Client: One leucine of the target, just before its proline-rich tail, sits against a tyrosine, an isoleucine and a valine of my minibinder. The target is a sensor of an ECF-type sigma factor from Flavobacteriia.

Target sequence: MKTKIYSLLILLLFTSLGFSQGFRDKKEKIKALKIAFISQKLSLTTEQAEKFWPIYNKYEDKIVALKETQLKQRFQKKELTDEEALKQIEEAEAAEVEIMSLKKKMRAELIPVIGADKVVELQKIEHEFHKKLLEKLKDRKGPPPPRR

Starting binder: SKEEILKKMLKAFESISEAIKKNGKIDEGDIEAFVILYIIIEDFIDDMYRDNELSEEERDKIRDKLDEDLDEALERLDEDQLENAVILVFMIIE

The two are predicted to dock like this:
């Protein structure tokens, strides 16, 4: 009980700062890292890359935005009535349907440009990128501070 | 007490870590708590060490266990879970 309350208070402090220019800058840096990582791992011709990136970025931006909204709803500390809970369930289900629809549309637009084999490779590369980003949590600590 | 708070956070973190390892029923809220606990515990033990309330050896032991559990969880989470965890981290961390 107390551990969950303490964790929620810490989380509330982070969310109470809201989304500042600093947060938007971090998103753009991560997007740039993802672009660099995919570019290095996915062998595209110049012509393919010129067509691939506008398609990929368009759909990925929409998917990330929907996922951010879903996460924000789950972190709202609010007691819900039955009516509000049902509405939240319906909105979450609608978001899942839309995310799947966007993924299917992106795949349909990418396959003529890069081929299905590279779309499968892209999925594996994205998985690797996300795993490597989370592994970076271990690096944020740095060396132990000196004792004083 | 800080020691009791730390023990409860570690217990909660380990419970979720074990559930992930077993591919048991783990919901998105538990994954979110796992990521949050990792971040908070790291900051908490660093603060305790800086204040001479935790030895370097005790902090390093806790860090090593947390990192081991993170690595194991990352091998078991699917792509949607990983992407959601990434988004969460960047919504929370400055």
């Amino acid at each position: 009980m107390k551990t969950k309350i303490y964790s929620l208070l810490i989380l509330l402090l982070f969310t109470s700062l809201g989304f500042s220019q600093g947060f938007r800058d971090k998103k753009e840096k991560i997007k740039a890292l993802k672009i660099a990582f995919i570019s290095q791992k996915l062998s595209l011709t110049t012509e393919q890359a010129e067509k691939f990136w506008p398609i990929y970025n368009k759909y990925e931006d929409k998917i990330v935005a929907l996922k951010e909204t879903q996460l924000k709803q789950r972190f709202q500390k609010k007691e819900l009535t039955d009516e509000e809970a049902l509405k939240q369930i319906e909105e979450a289900e609608a978001a899942e349907v839309e995310i799947m629809s966007l993924k299917k549309k992106m795949r349909a637009e990418l396959i003529p440009v890069i081929g299905a084999d590279k779309v499968v490779e892209l999925q594996k590369i994205e998985h690797e990128f996300h795993k490597k980003l989370l592994e970076k949590l271990k690096d944020r600590k740095g060396p132990p501070p000196p004792r004083r | 007490s800080k020691e009791e708070i730390l023990k409860k956070m570690l217990k909660a973190f380990e419970s979720i870590s074990e559930a992930i390892k077993k591919n048991g029923k783990i919901d998105e809220g538990d994954i979110e708590a796992f990521v949050i606990l990792y971040i908070i515990i790291e900051d908490f033990i660093d603060d305790m060490y800086r204040d001479n309330e935790l030895s370097e050896e005790e902090r390093d032991k806790i860090r090593d266990k947390l990192d081991e559990d993170l690595d194991e969880a990352l091998e078991r989470l699917d792509e949607d879970q990983l992407e959601n965890a990434v988004i969460l981290v960047f919504m929370i961390i400055e």

Consultant: The structures and binding effects here are a prediction model's presumably sensible guesses, not measurements.

Client: The first trial makes Arg59→Asn in binder helix 3 and Val89→Glu in helix 4. What happens?

Consultant: Computed binding drops sharply. Arg59 lay against target Pro144 and Val89 against that leucine, Leu137; now the binder cannot be placed reliably. Burying a charge beside leucine is a plausible cause, though neither substitution is isolated.

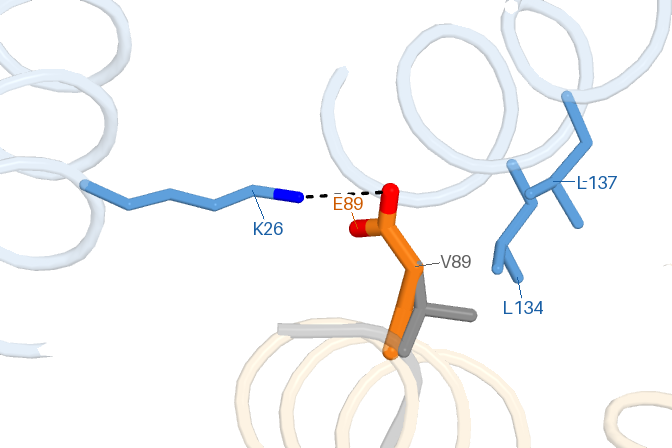
Val89→Glu, with the old side chain gray, the new orange, and target Lys26, Leu134 and Leu137 blue. Dashes in these pictures mark polar contacts in a single prediction; the text counts only contacts that most of the models share.

Client: What about Glu32→Tyr and Asp46→Tyr in helix 2?

Consultant: The modelled interface improves, and this becomes the working design. Tyr32 gives up a salt bridge to target Arg74 but still covers Leu71, Arg74 and Phe75. Asp46 had no lasting partner, whereas Tyr46 reaches target Lys141 and Pro145. Aromatic rings may suit both patches.

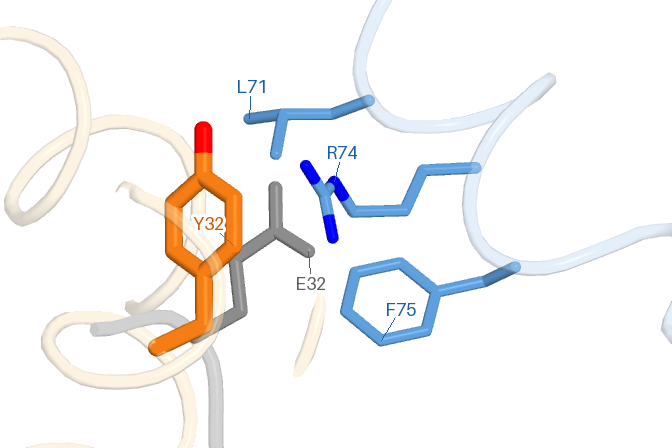
Glu32→Tyr beside target Leu71, Arg74 and Phe75.

Client: And Glu83→Gln in helix 4?

Consultant: It is expected to enhance affinity and is kept. Glu83 paired with target Lys67 but sat near the like charge of Glu60. Neutral glutamine hydrogen-bonds to both, presumably relieving that repulsion.

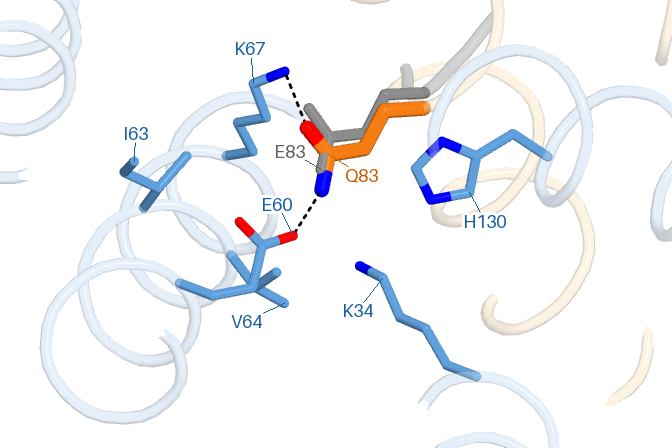
Glu83→Gln with target Glu60, Lys67 and His130.

Client: How do Tyr32→Glu and Tyr46→Asn fare?

Consultant: The design is far less likely to bind, by the model. Glu32 regains the bridge to target Arg74 but leaves Phe75, while Asn46 loses target Pro145 and only grazes Lys141 and Gly142. The bridge apparently cannot replace the lost packing, and both tyrosines stay.

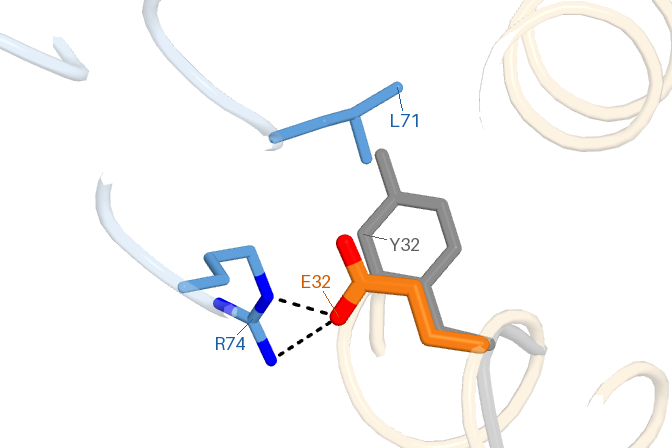
Tyr32→Glu near target Leu71 and Arg74, with the old binder overlaid on the new pose.

Client: What does Ile36→Phe do in helix 2?

Consultant: Computed binding goes down, so isoleucine stays. Both side chains meet target Phe75, and the ring also reaches Leu9. These contacts do not explain the decline.

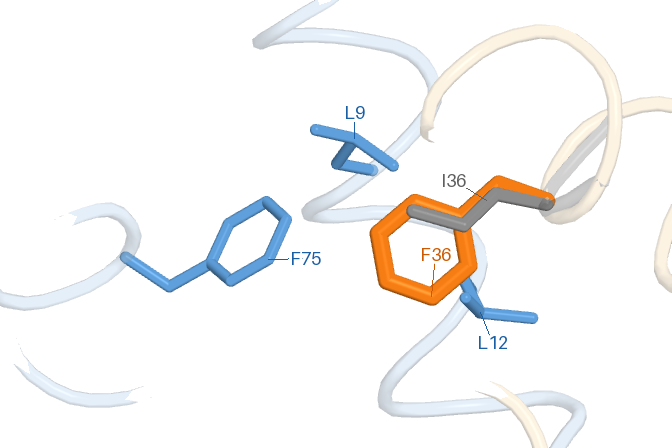
Ile36→Phe near target Leu9, Leu12 and Phe75, with the old binder overlaid on the new pose.

Client: And a charge reversal in helix 4, Glu79→Arg?

Consultant: Predicted affinity is about the same, and Glu79 remains. Arginine turns a like-charge encounter with target Glu126 into a salt bridge, but approaches positive Lys103 and loses hydrogen bonds to His127 and His130. The effects may cancel.

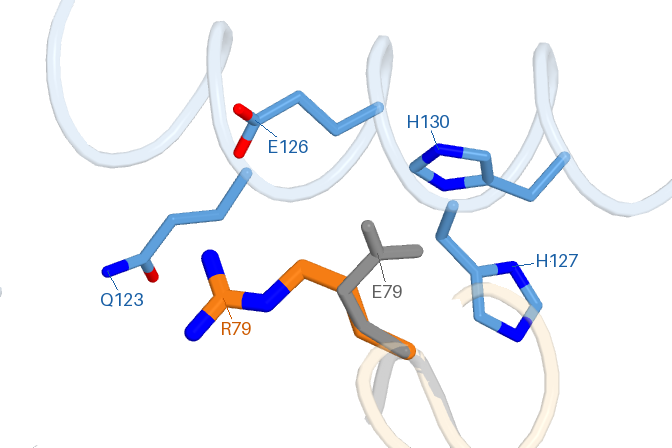
Glu79→Arg among target Gln123, Glu126, His127 and His130.

Client: What follows from Arg63→Met and Glu75→Arg in helix 3?

Consultant: The modelled interface deteriorates, and neither is kept. Arg63 only brushed target Gly142, and methionine finds no stable partner. Arg75 loses glutamate's salt bridge to target Lys131, and a positive charge near that lysine may be unfavorable.

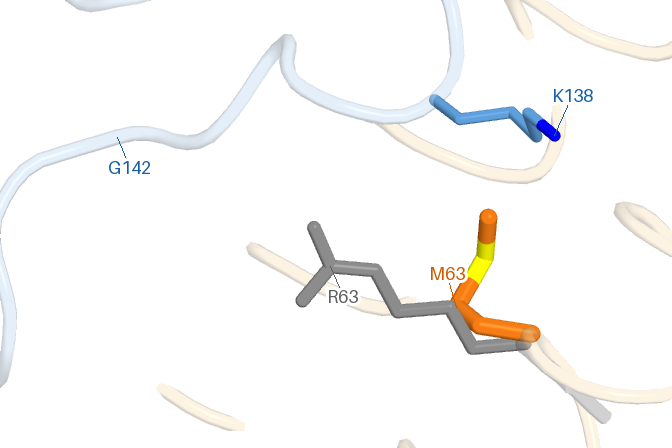
Arg63→Met with target Lys138 and Gly142.

Client: How about Val86→Leu and Phe90→Ala in helix 4?

Consultant: Computed binding goes up, and both join the working design. Leu86 keeps target Leu133 and Leu134, leaves His130, and reaches Ile30, previously touched by binder Phe90. Ala90 meets target Phe23. Redistributing bulk along the helix seems to fit this hydrophobic surface, though the credit belongs to the pair.

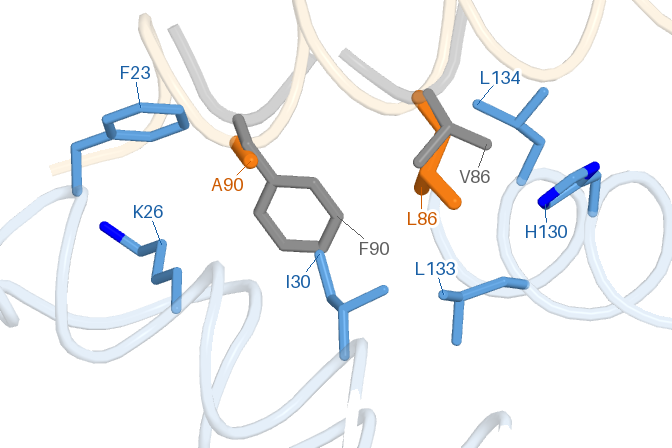
Val86→Leu and Phe90→Ala with target Phe23, Ile30, Leu133 and Leu134.

Client: What of Ala85→Gly in helix 4 and Ile93→Thr in the terminal loop?

Consultant: They are expected to reduce affinity greatly and are dropped. Ala85 rested on target Leu134, which glycine hardly reaches; glycine may also loosen the helix. Thr93 loses isoleucine's packing against target Arg140 and its backbone hydrogen bond to Lys26.

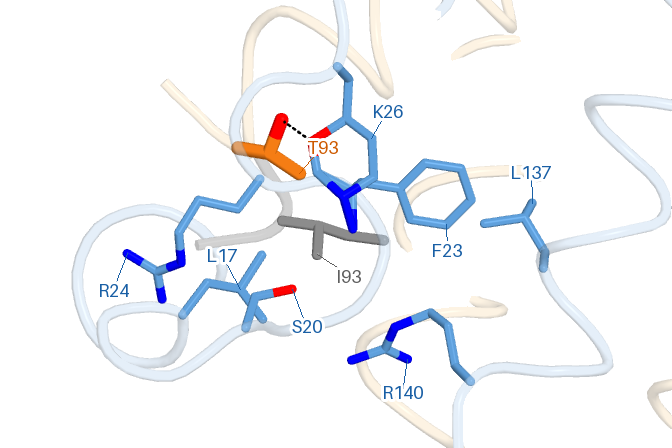
Ile93→Thr near target Phe23, Lys26, Leu137 and Arg140.

Client: And Tyr38→Phe in helix 2 with Leu82→Ile in helix 4?

Consultant: The modelled interface deteriorates badly, so the working design stands. Phe38 keeps target Leu137 and adds Lys138. Ile82 keeps target Lys131 but trades His127 and Leu134 for His130. Either the altered branching or the missing hydroxyl could be responsible.

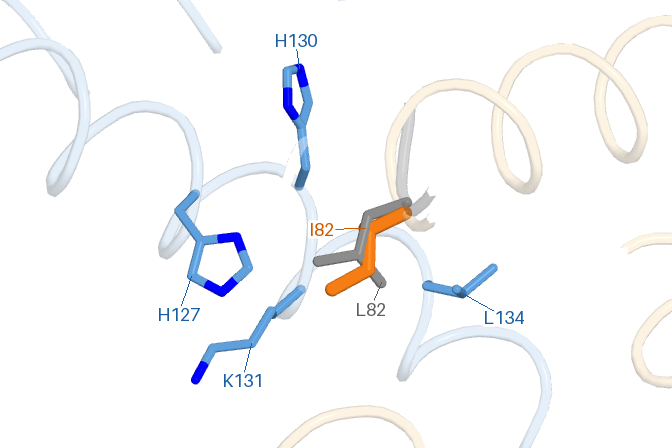
Leu82→Ile among target His127, His130, Lys131 and Leu134.

Client: What does Ala90→Glu do alone?

Consultant: Computed binding falls steeply, and alanine stays. Glutamate loses target Phe23 and sits near negative Glu68, while binder Leu86 parts from target Ile30. An acid seems poorly suited to this largely nonpolar spot.

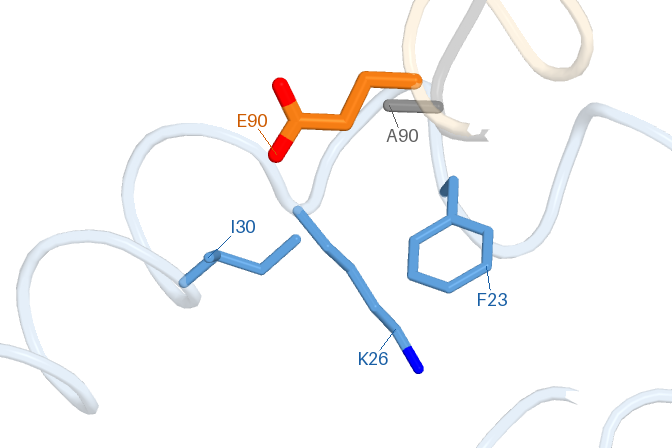
Ala90→Glu with target Phe23, Lys26 and Ile30.

Client: How does the trial of Glu42→Asp and Tyr46→Val in helix 2 go?

Consultant: By the model, binding becomes much less likely, so neither carries forward. The shorter Asp42 still bridges to target Arg140 but no longer lies against Lys141. Val46 loses the ring's contacts with target Lys141 and Pro145. Reach probably matters along this tail.

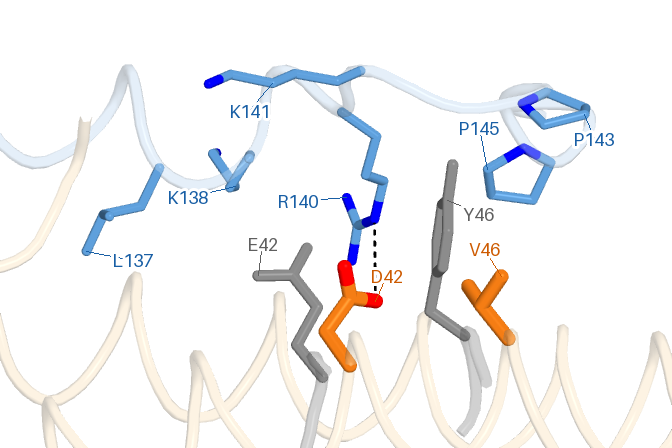
Glu42→Asp and Tyr46→Val with target Arg140, Lys141, Pro143 and Pro145.

Client: And Glu79→Asn with Ala90→Met?

Consultant: Computed binding holds roughly level, and neither is adopted. Asn79 keeps the hydrogen bonds to target His127 and His130 without a like charge beside Glu126. Met90 swaps target Phe23 for Ile30, which binder Leu86 loses, perhaps an even exchange.

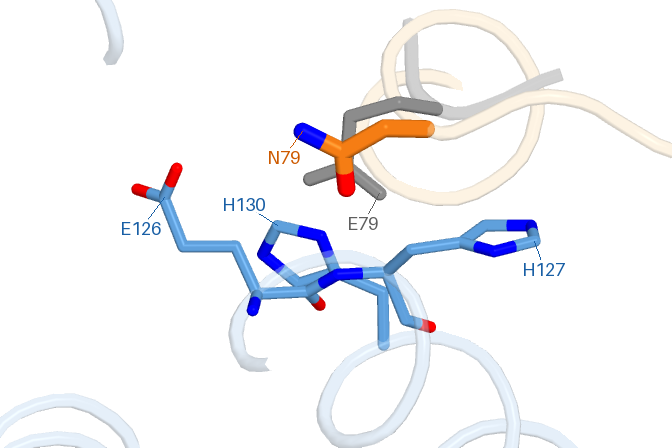
Glu79→Asn beside target Glu126, His127 and His130.

Client: What about Glu75→Leu in helix 3?

Consultant: Expected affinity scarcely moves, and Glu75 stays. Leucine forfeits the salt bridge to target Lys131 but removes a like charge near Glu135. Losing that bridge therefore seems insufficient to explain the earlier decline involving binder Arg75.

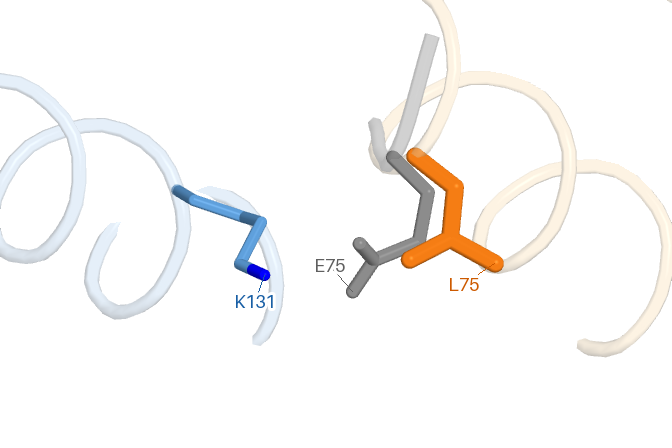
Glu75→Leu beside target Lys131.

Client: And Asp67→Asn in helix 3 with Met91→Ala in helix 4?

Consultant: The design is about as likely to bind, by the model, and neither is retained. Asn67 touches target Lys138 as aspartate did. Ala91 keeps target Phe23 but exchanges Glu68, Leu71 and Lys72 for Phe14 and Phe19, which may compensate.

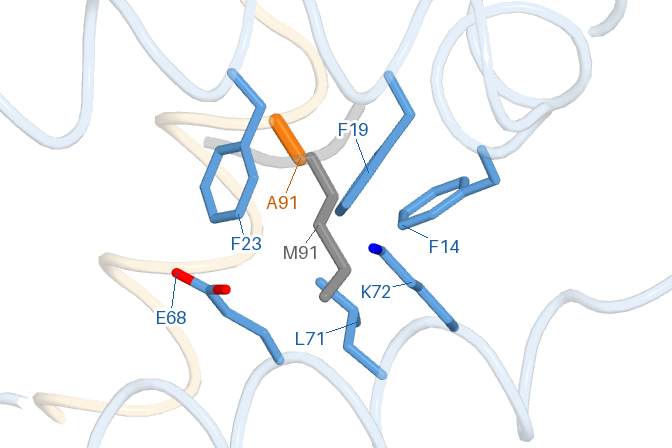
Met91→Ala with target Phe14, Phe19, Phe23, Glu68, Leu71 and Lys72.

Client: What comes of Leu70→Ile in helix 3 and Glu94→Met at the binder's end?

Consultant: The modelled interface deteriorates severely, and both are discarded. Ile70 loses leucine's packing against target Lys138. Met94 packs and makes a backbone hydrogen bond with target Lys26, which glutamate merely skimmed, but binder Leu86 loses target Ile30. The losses apparently outweigh the gain.

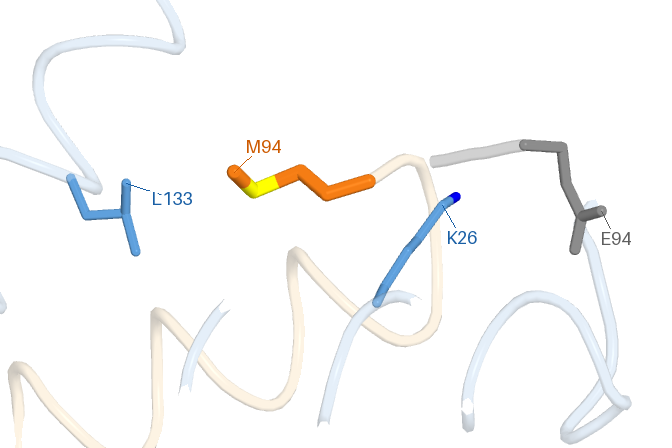
Glu94→Met near target Lys26 and Leu133, with the old binder overlaid on the new pose.

Client: Which design is best overall?

Consultant: The one carrying Glu32→Tyr, Asp46→Tyr, Glu83→Gln, Val86→Leu and Phe90→Ala. Its computed binding is far above that of the start, and its interface is confidently predicted.

Final binder: SKEEILKKMLKAFESISEAIKKNGKIDEGDIYAFVILYIIIEDFIYDMYRDNELSEEERDKIRDKLDEDLDEALERLDEDQLQNALILVAMIIE

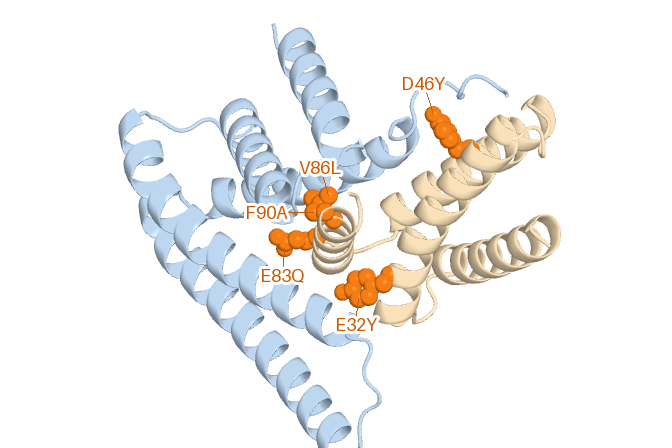
The final complex, target pale blue and binder pale orange, with side chains changed from the start as orange spheres.

Client: So what does this target want from a binder?

Consultant: The predictions favor a nonpolar face on helix 4: Leu82, Ala85, Leu86, Val89 and Ala90 against target Phe23, Ile30, Leu133, Leu134 and Leu137. They favor tyrosines at binder positions 32 and 46, covering the target's Phe75 patch and proline-rich tail, and a neutral amide at 83 between target Glu60 and Lys67. Binder Glu42 and Asp43 supply acids for the basic tail, while positions 67, 75, 79 and 91 tolerate some change.

They argue against acids at binder positions 83 and 90, and probably 89, and against phenylalanine at 36. With less certainty, since these substitutions came in pairs, they also disfavor glycine at 85, short side chains at 46, and isoleucine in place of leucine at 70 or 82.